# Reshaping a nanobody interface on a helix-turn-helix domain

One acidic side chain dominates this site: a glutamate on a helix of the target, touched by several parts of the binder at once. Around it lie greasy leucines, an exposed tryptophan and a loop carrying a phenylalanine. The target is an HTH cro/C1-type domain-containing protein from the Terrabacteria group, and domains of this family commonly bind DNA. The binder is a nanobody. All structures and outcomes here are computed by a prediction model; none has been measured.

Target sequence: MRKWLADLREEAGYSQQALADRIMISRSHLSSIEVGTRDPSVDTAKSISSALGFQWTLFFEDNGRISSRKTTA

Starting nanobody: QVQLQESGGGLVQPGGSLRLSCAASGFISSIKIMRWYRQAPGEEREFVAFILIRIGLTNYADSVKGRFTISRDNGKNTLYLQMNSLKPEDTAVYFCVARRPAYPDSWGQGTQVTVSS

Predicted starting complex, target first:
């Protein structure tokens, strides 16, 4: 579960629907990314991070991944 | 209302270190995420770092990764940016930023960091 992503979305004042609409994906797709059952594409990660103000690579670093582990060090 | 006050900037030699502080006051209990941005003369503001305060999750721009560390006070009302191995390209005004639901972003006034020999 990517609770950090839900925290960032809520900080920015978006519902799941509103953010999904802004970045042009379905709400269910965004929900799956937040829950951690789906990883975003690079393009989707960039869209989310641009809207919420962070570096998109967080989705693919150990700190930002919950459902599977990828070692960067 | 949230008020942010940056401090700790100054002039430093390349390879040196500085620690910036961001004191948050006012209605700070709703702040979950703090960010640092910077703006060099003649350039647009760029993202530097964030911290998710509750769990300490951090994220850094590639240009500062491994050199800068974001952290917070035990009291949790002061945010720090430890900047090591400073380079002339780090010269900028540094801002801390807080966003709250239903409110405009809160920005500090900025603190100048100059890296020059």
């Amino acid at each position: 579960m990517r609770k950090w992503l839900a925290d960032l979305r809520e900080e920015a004042g978006y519902s799941q629907q509103a953010l999904a609409d802004r970045i042009m994906i379905s709400r269910s797709h965004l929900s799956s990314i937040e829950v951690g059952t789906r990883d975003p594409s690079v393009d989707t990660a960039k869209s989310i991070s641009s809207a919420l103000g962070f570096q998109w690579t967080l989705f693919f670093e150990d700190n930002g991944r919950i459902s599977s582990r990828k070692t960067t060090a | 209302q949230v008020q942010l006050q940056e401090s700790g900037g100054g002039l430093v030699q390349p390879g040196g270190s500085l620690r910036l502080s961001c004191a948050a006051s006012g209605f700070i209990s709703s702040i979950k995420i703090m960010r640092w941005y910077r703006q060099a003369p003649g350039e647009e503001r760029e993202f530097v770092a964030f911290i998710l305060i509750r769990i300490g999750l951090t994220n850094y721009a590639d240009s500062v990764k491994g050199r800068f560390t974001i952290s917070r006070d035990n009291g949790k009302n002061t945010l720090y940016l430890q900047m090591n191995s400073l380079k002339p390209e780090d010269t900028a005004v540094y801002f801390c930023v807080a966003r709250r639901p239903a409110y405009p972003d809160s920005w500090g006034q900025g603190t100048q960091v100059t890296v020059s020999s």

Numbering runs sequentially along each chain, not by an antibody scheme. The glutamate is the target's Glu11. In the starting model, the binder's Arg35 forms a salt bridge with it and hydrogen-bonds to the backbone of the target's Leu52 and Gly53. The binder's Ile33, Phe50, Leu52 and Leu57 cover the greasy surface around the target's Trp4, Leu8 and Leu58, while its Phe47 and Asn59 meet the loop at Phe54 and Gln55. Each mutant below is compared with the reference, the best design so far, which at first is the starting nanobody.

## 1. Pro101 to Tyr

Pro101, in CDR3, lies against the target's Glu11. Its replacement by Tyr puts a large aromatic ring in place of a compact one. The mutant shows a predicted loss, and the reference stands. The model offers no dependable placement for Tyr101. A bulky, uncharged ring is probably a poor partner for an acidic side chain.

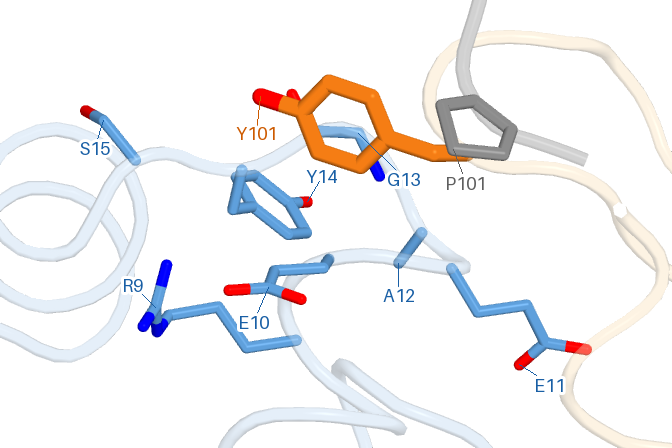
Pro101 to Tyr, with the old side chain in gray, the new one in orange and target residues, including Glu10, Glu11 and Ala12, in blue. Dashes in these pictures mark polar contacts in a single prediction; the text follows the consensus of the predictions, so the two can differ.

## 2. Leu52 to Met

Leu52, in CDR2, rests on the target's Trp4. The replacement by Met keeps the side chain greasy but makes it longer and more flexible. The predicted effect is positive, and the mutant becomes the reference. Met52 still covers Trp4 and now also reaches the target's Leu8, although the binder's Ile33 gives up its contact with Asp7. The flexible chain likely adapts well to this greasy surface.

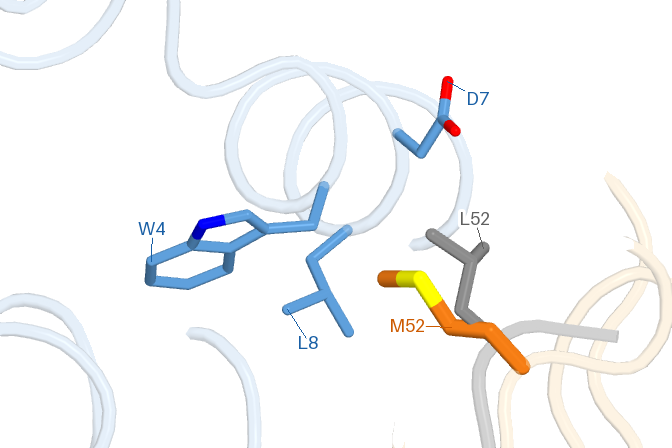
Leu52 to Met beside the target's Trp4, Asp7 and Leu8.

## 3. Arg99 to Ser

Arg99, in CDR3, sits against the target's Glu11. The replacement by Ser removes both its length and its positive charge. It is predicted to be harmful, so the reference keeps Arg99. Ser99 still meets Glu11, and the backbone of the neighboring Arg100 gains a hydrogen bond to it, but Met52 loses Leu8. The missing positive charge beside an acid is the likely cause.

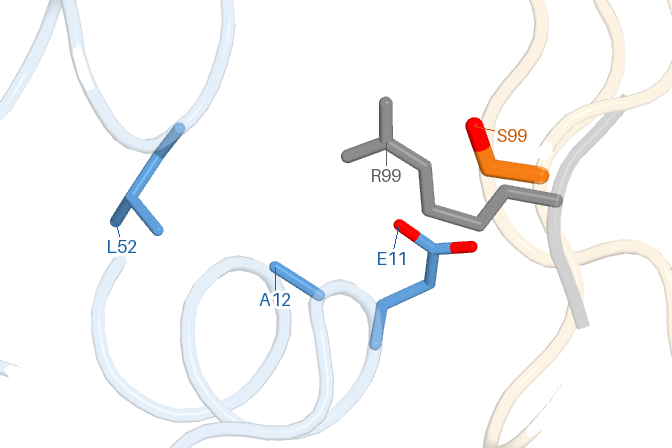
Arg99 to Ser near the target's Glu11, Ala12 and Leu52.

## 4. Lys32 to Phe and Phe50 to Tyr

Lys32, in CDR1, only skims the target's acidic Asp7 and Glu11. Phe50, in CDR2, is set among the target's Leu8, Phe54 and Leu58. One replacement swaps a charge for a ring; the other adds a hydroxyl to a ring. Together they bring a large predicted loss, and the reference is unchanged. Neither new side chain is placed reliably. The polar hydroxyl may suit the greasy surroundings badly, but the two replacements are not separated.

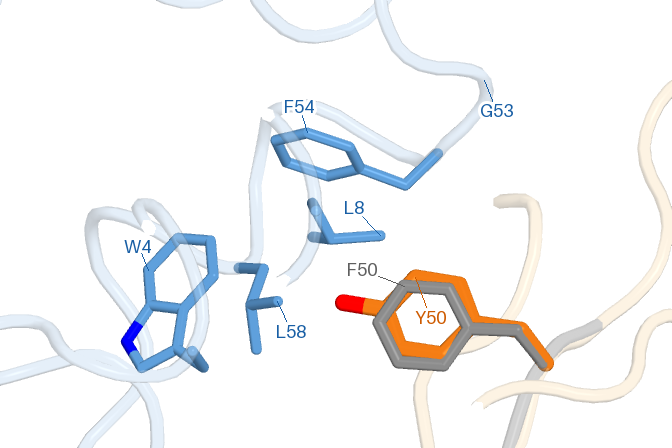
Phe50 to Tyr, laid onto the reference's pose, with the target's Leu8, Phe54 and Leu58.

## 5. Ile33 to Trp

Ile33, in CDR1, nestles against the target's Leu8 and Glu11. Trp is also hydrophobic, but far larger. This replacement is predicted to be severely harmful, and Ile33 stays in the reference. The model no longer settles on a trustworthy arrangement. The space beside the helix is probably too tight for so large a ring system.

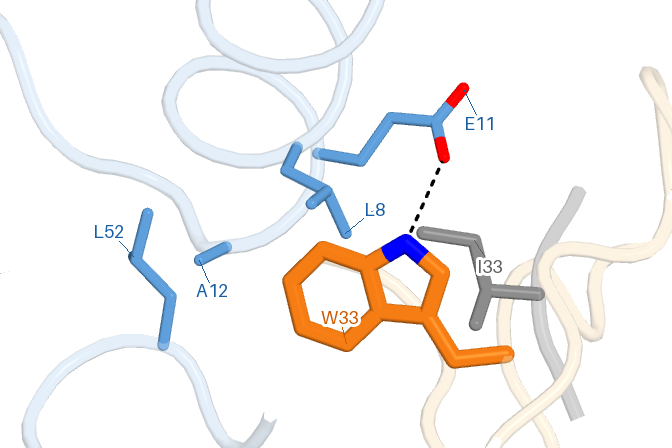
Ile33 to Trp near the target's Leu8, Glu11, Ala12 and Leu52.

## 6. Phe50 to Met and Pro101 to Arg

Phe50 again starts against the target's Leu8, Phe54 and Leu58, while Pro101 now just grazes Glu11. The double mutant exchanges a ring for a flexible greasy chain and a proline for a positive charge. A predicted gain follows, and both replacements enter the reference. Met50 keeps Leu8 and Phe54 but leaves Leu58; Arg101 lightly touches Glu10 and Glu11. A positive charge near two acids is a plausible benefit, though the pair leaves the credit unassigned.

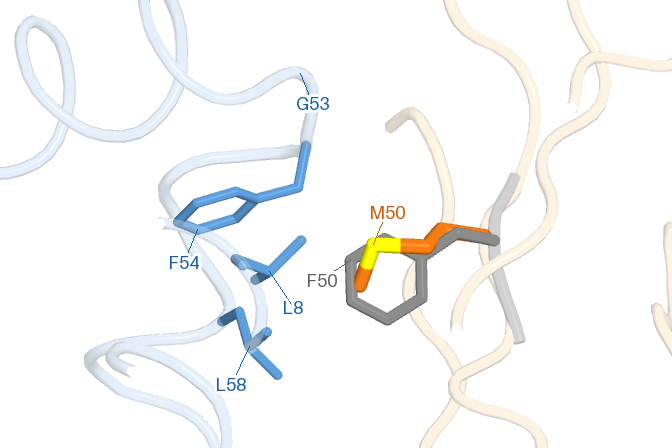
Phe50 to Met near the target's Leu8, Gly53, Phe54 and Leu58.

## 7. Arg99 to Ser and Asp105 to Arg

In this reference, Arg99 forms a salt bridge with the target's Glu11, while Asp105, also in CDR3, has no steady target contact. The double mutant removes a positive charge at one position and reverses a negative one at the other. The predicted effect is positive, and both changes are carried forward. Ser99 still rests on Glu11, and the side chain of Arg105 hydrogen-bonds to the backbone of the target's Leu52. Since Arg99 to Ser alone was harmful in an earlier reference, Arg105 is the likelier source of the gain, without proof.

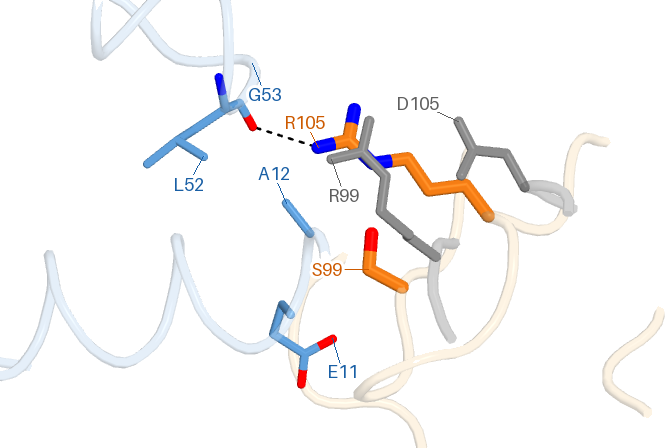
Arg99 to Ser and Asp105 to Arg around the target's Glu11, Ala12, Leu52 and Gly53.

## 8. Leu57 to Phe

Leu57, in CDR2, covers the target's Trp4 and Leu58. The replacement by Phe offers a flat ring to the same greasy patch. The result is a large predicted loss, and Leu57 remains. Yet Phe57 keeps both contacts and adds Asn63, so the contacts do not explain the drop. The ring's different shape may simply fit less well.

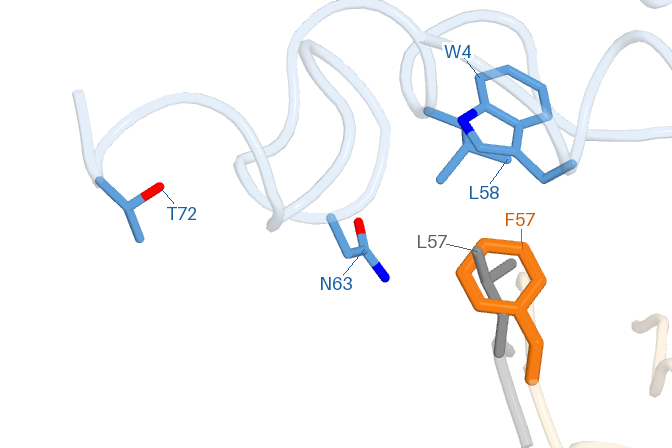
Leu57 to Phe beside the target's Trp4, Leu58 and Asn63.

## 9. Leu57 to Phe and Arg101 to Lys

The same Leu57 replacement returns, now joined by Lys in place of Arg101, which brushes the target's Glu10 and Glu11. Again the mutant is predicted to be severely harmful, and the reference holds. Phe57 touches Trp4 and Asn63 but not Leu58, and Lys101 skims only Glu10. Phe57 alone was already very costly, so it probably accounts for much of the loss; the effect of Lys101 stays unknown.

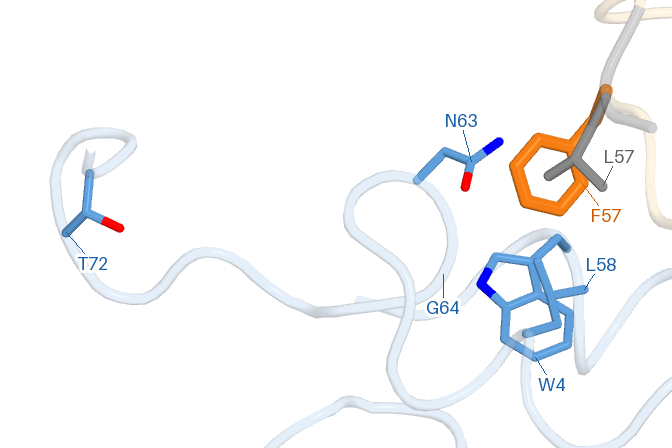
Leu57 to Phe in the double mutant, with the target's Trp4, Leu58, Asn63 and Gly64.

## 10. Ile33 to Tyr and Ile55 to Phe

Ile33 lies against the target's Leu8 and Glu11; Ile55, in CDR2, has no lasting contact. Both replacements introduce aromatic rings. The predicted effect is strongly negative, and neither is kept. The model places neither ring with confidence. Crowding at position 33 would fit the earlier result with Trp, but this pair cannot isolate it.

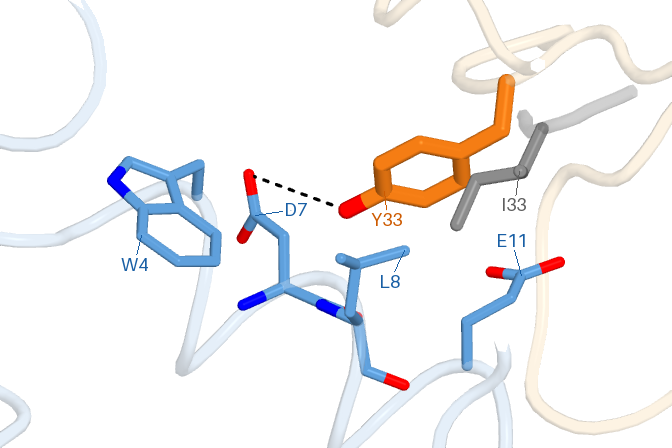
Ile33 to Tyr near the target's Trp4, Asp7, Leu8 and Glu11.

## 11. Ile55 to Arg and Ala102 to Tyr

Ile55 still lacks a steady partner, and Ala102, in CDR3, barely meets the target's Glu10 and Glu11. The mutant places a positive charge at the first position and a ring at the second. It is predicted to be harmless, with no clear change either way, so the reference stays as it is. Arg55 forms a salt bridge with the target's Asp7 and lies along Lys3 and Trp4; Tyr102 finds no steady contact. Closeness to the like-charged Lys3 may offset the new salt bridge.

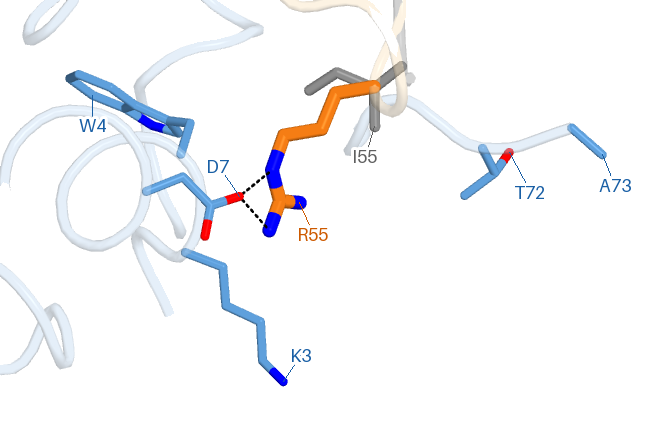
Ile55 to Arg with the target's Lys3, Trp4 and Asp7.

## 12. Thr58 to Ala and Arg105 to His

Thr58, in CDR2, has no steady target contact, whereas the side chain of Arg105 hydrogen-bonds to the backbone of the target's Leu52. Ala trims the first; His shortens the second and weakens its charge. The outcome is a predicted loss, and the reference keeps Thr58 and Arg105. Ala58 remains without a contact, and His105 has none either. Losing the reach of Arg105 is a likely contributor.

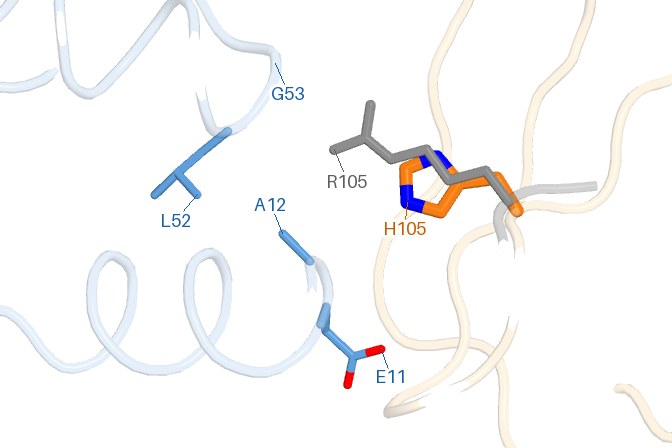
Arg105 to His near the target's Glu11, Ala12, Leu52 and Gly53.

## 13. Ser99 to Gln and Arg100 to Thr

Ser99 rests on the target's Glu11, and Arg100 lightly touches it. Gln lengthens the first side chain, while Thr removes the second one's charge. The double mutant is predicted to be harmful and is not adopted. This happens even though the side chain of Gln99 gains a hydrogen bond to the backbone of Glu11. Loss of positive charge near that acid may outweigh the new bond.

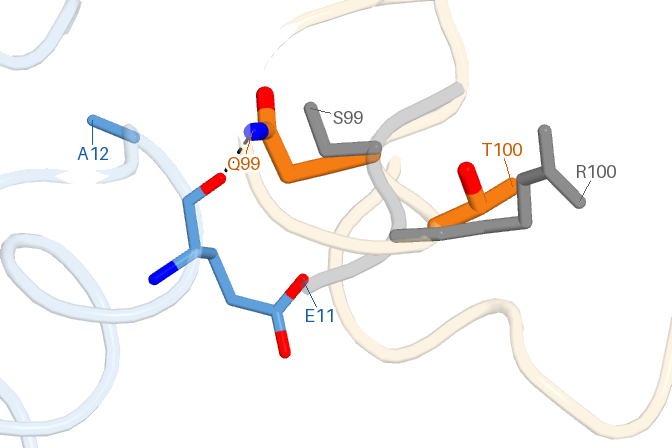
Ser99 to Gln and Arg100 to Thr around the target's Glu11 and Ala12.

## 14. Thr58 to Leu and Ser99 to Gly

Thr58 has no steady contact, and Ser99 sits against the target's Glu11. One replacement adds greasy bulk; the other removes a side chain altogether. A predicted gain results, and both become part of the reference. Leu58 still makes no steady contact, while Gly99 only grazes Glu11. The contacts do not explain the improvement, nor show which replacement matters.

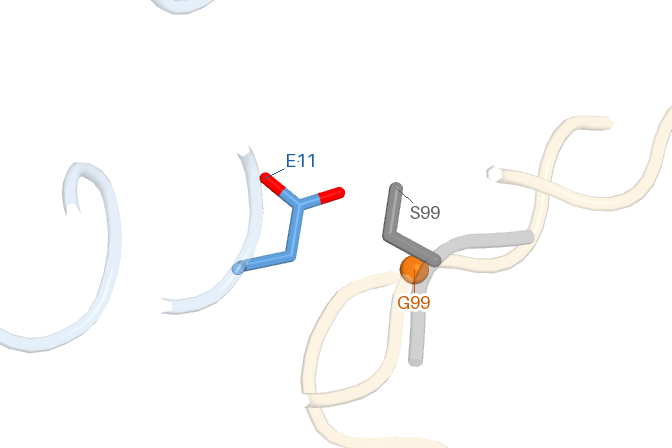
Ser99 to Gly beside the target's Glu11.

## 15. Asn59 to Tyr

The side chain of Asn59, in CDR2, hydrogen-bonds to the backbone of the target's Gln55 and also lies against Gln55 and Leu58. Tyr is much larger and aromatic. A large predicted loss follows, and Asn59 is retained. No dependable arrangement emerges for the new ring. The site probably favors a small polar group.

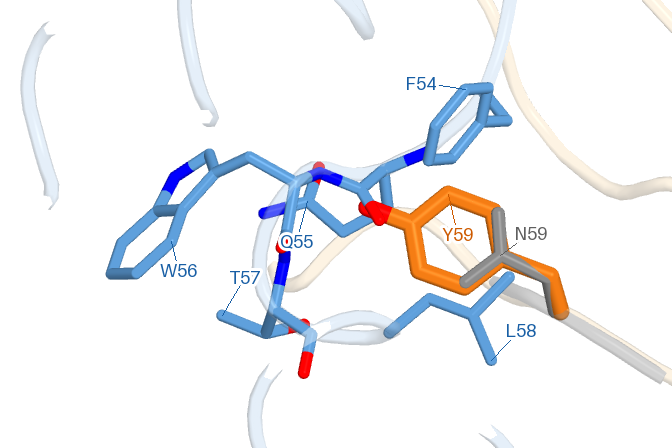
Asn59 to Tyr, laid onto the reference's pose, with the target's Phe54, Gln55 and Leu58.

## 16. Met52 to Leu and Arg105 to Asp

Met52 covers the target's Trp4 and Leu8. Arg105 now forms a salt bridge with Glu11 as well as its hydrogen bond to the backbone of Leu52. The mutant restores the original residue at both positions. It is predicted to be severely harmful, and the reference is untouched. Leu52 meets Trp4 and Asp7, while Asp105 loses all steady contact. Placing a negative charge near Glu11 is a likely factor, though the replacements act together.

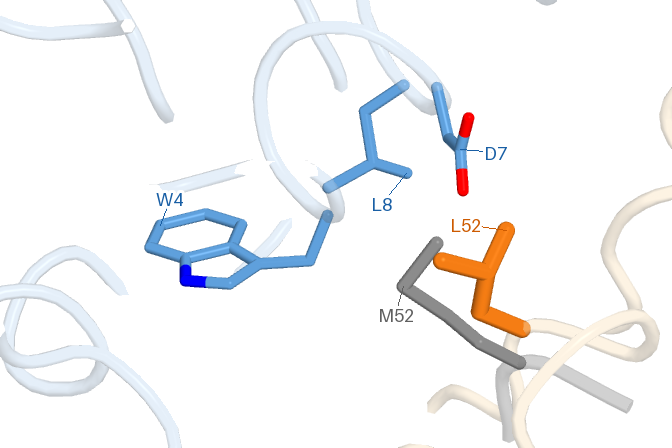
Met52 to Leu near the target's Trp4, Asp7 and Leu8.

## 17. Gly99 to Arg and Arg105 to Asp

Gly99 skims the target's Glu11, which Arg105 holds in a salt bridge. This mutant moves the positive charge back to position 99 and puts an acid at 105. The predicted effect is strongly negative, so Gly99 and Arg105 remain. Arg99 lies against Glu11, but Asp105 has no steady contact and Arg35 loses its own salt bridge with Glu11. The nearby positive charge at 99 apparently does not make up for the one lost at 105.

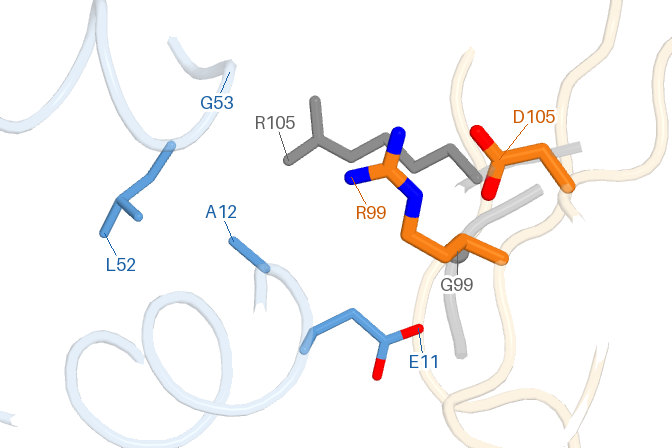
Gly99 to Arg and Arg105 to Asp around the target's Glu11, Ala12, Leu52 and Gly53.

## 18. Asn59 to Arg and Tyr103 to Glu

Asn59 still bonds to the backbone of the target's Gln55 and touches Leu58; Tyr103, in CDR3, just meets Glu11. The replacements introduce a long positive chain and a negative one. Together they give a large predicted loss, and the reference stands. The model commits to no placement for either. Repulsion between Glu103 and the target's Glu11 may contribute, but the two effects are not separated.

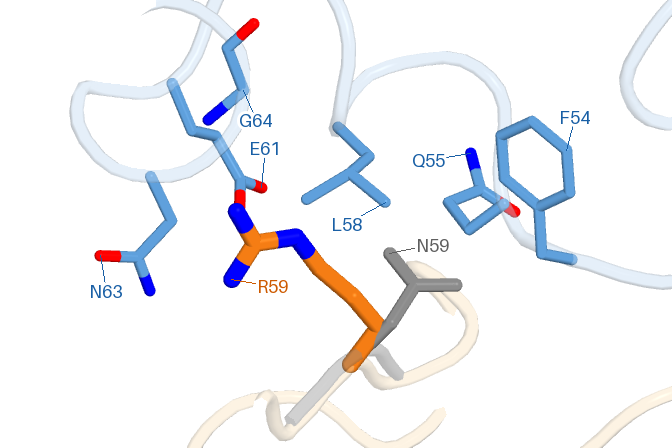
Asn59 to Arg, laid onto the reference's pose, with the target's Gln55, Leu58 and Glu61.

## 19. Gly99 to Lys and Arg100 to Glu

Gly99 and Arg100 both lightly touch the target's Glu11. Lys adds a positive charge at the first position, and Glu reverses the charge at the second. The mutant shows a predicted loss, and the reference does not change. Lys99 lies against Glu11, while Glu100 has no steady contact. An acid introduced near Glu11 probably costs more than the lysine returns.

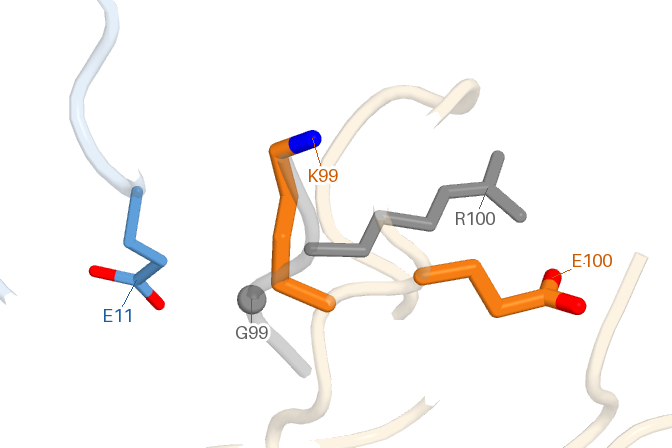
Gly99 to Lys and Arg100 to Glu beside the target's Glu11.

## The final design and what the target favors

The best design is the mutant from section 14. It carries Met50, Met52, Leu58, Gly99, Arg101 and Arg105, and its predicted gain over the starting nanobody is large.

Final nanobody: QVQLQESGGGLVQPGGSLRLSCAASGFISSIKIMRWYRQAPGEEREFVAMIMIRIGLLNYADSVKGRFTISRDNGKNTLYLQMNSLKPEDTAVYFCVAGRRAYPRSWGQGTQVTVSS

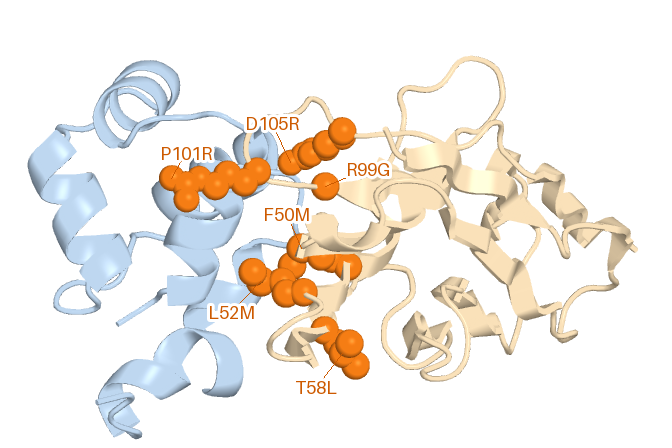
The whole final complex, with the target in pale blue, the binder in pale orange and the side chains that differ from the start as orange spheres.

The predictions favor positive charge around the target's Glu11, placed with care. Arg35 and Arg105 both form salt bridges with it and reach the backbone of the target's Leu52. Every mutant that gives up Arg105 loses, though always alongside another replacement. Position 99 depends on its surroundings: Ser is harmful alone, but Ser and then Gly appear in improved designs once Arg105 is present. Acids at 100, 103 or 105 are best avoided, with the caution that each was tried in a pair.

Against the target's Trp4, Leu8 and Phe54, the predictions favor flexible or compact greasy side chains. Met52 has the clearest support, having improved the design alone; Met50 arrived with Arg101, so its share is uncertain. Ile33 and Leu57 are best left alone: Trp at 33 and Phe at 57 are each very costly by themselves.

At the loop, Asn59 suits the backbone of the target's Gln55, and Tyr there is strongly disfavored. Phe47, against the same loop, and Lys65, paired with the target's Glu61, also support the modelled interface, but no replacement tests them. Leu58 accompanies a gain that its contacts do not explain. Contacts alone are therefore an incomplete guide: Phe57 keeps its partners and still fares badly, and Gln99 gains a hydrogen bond in a mutant that loses.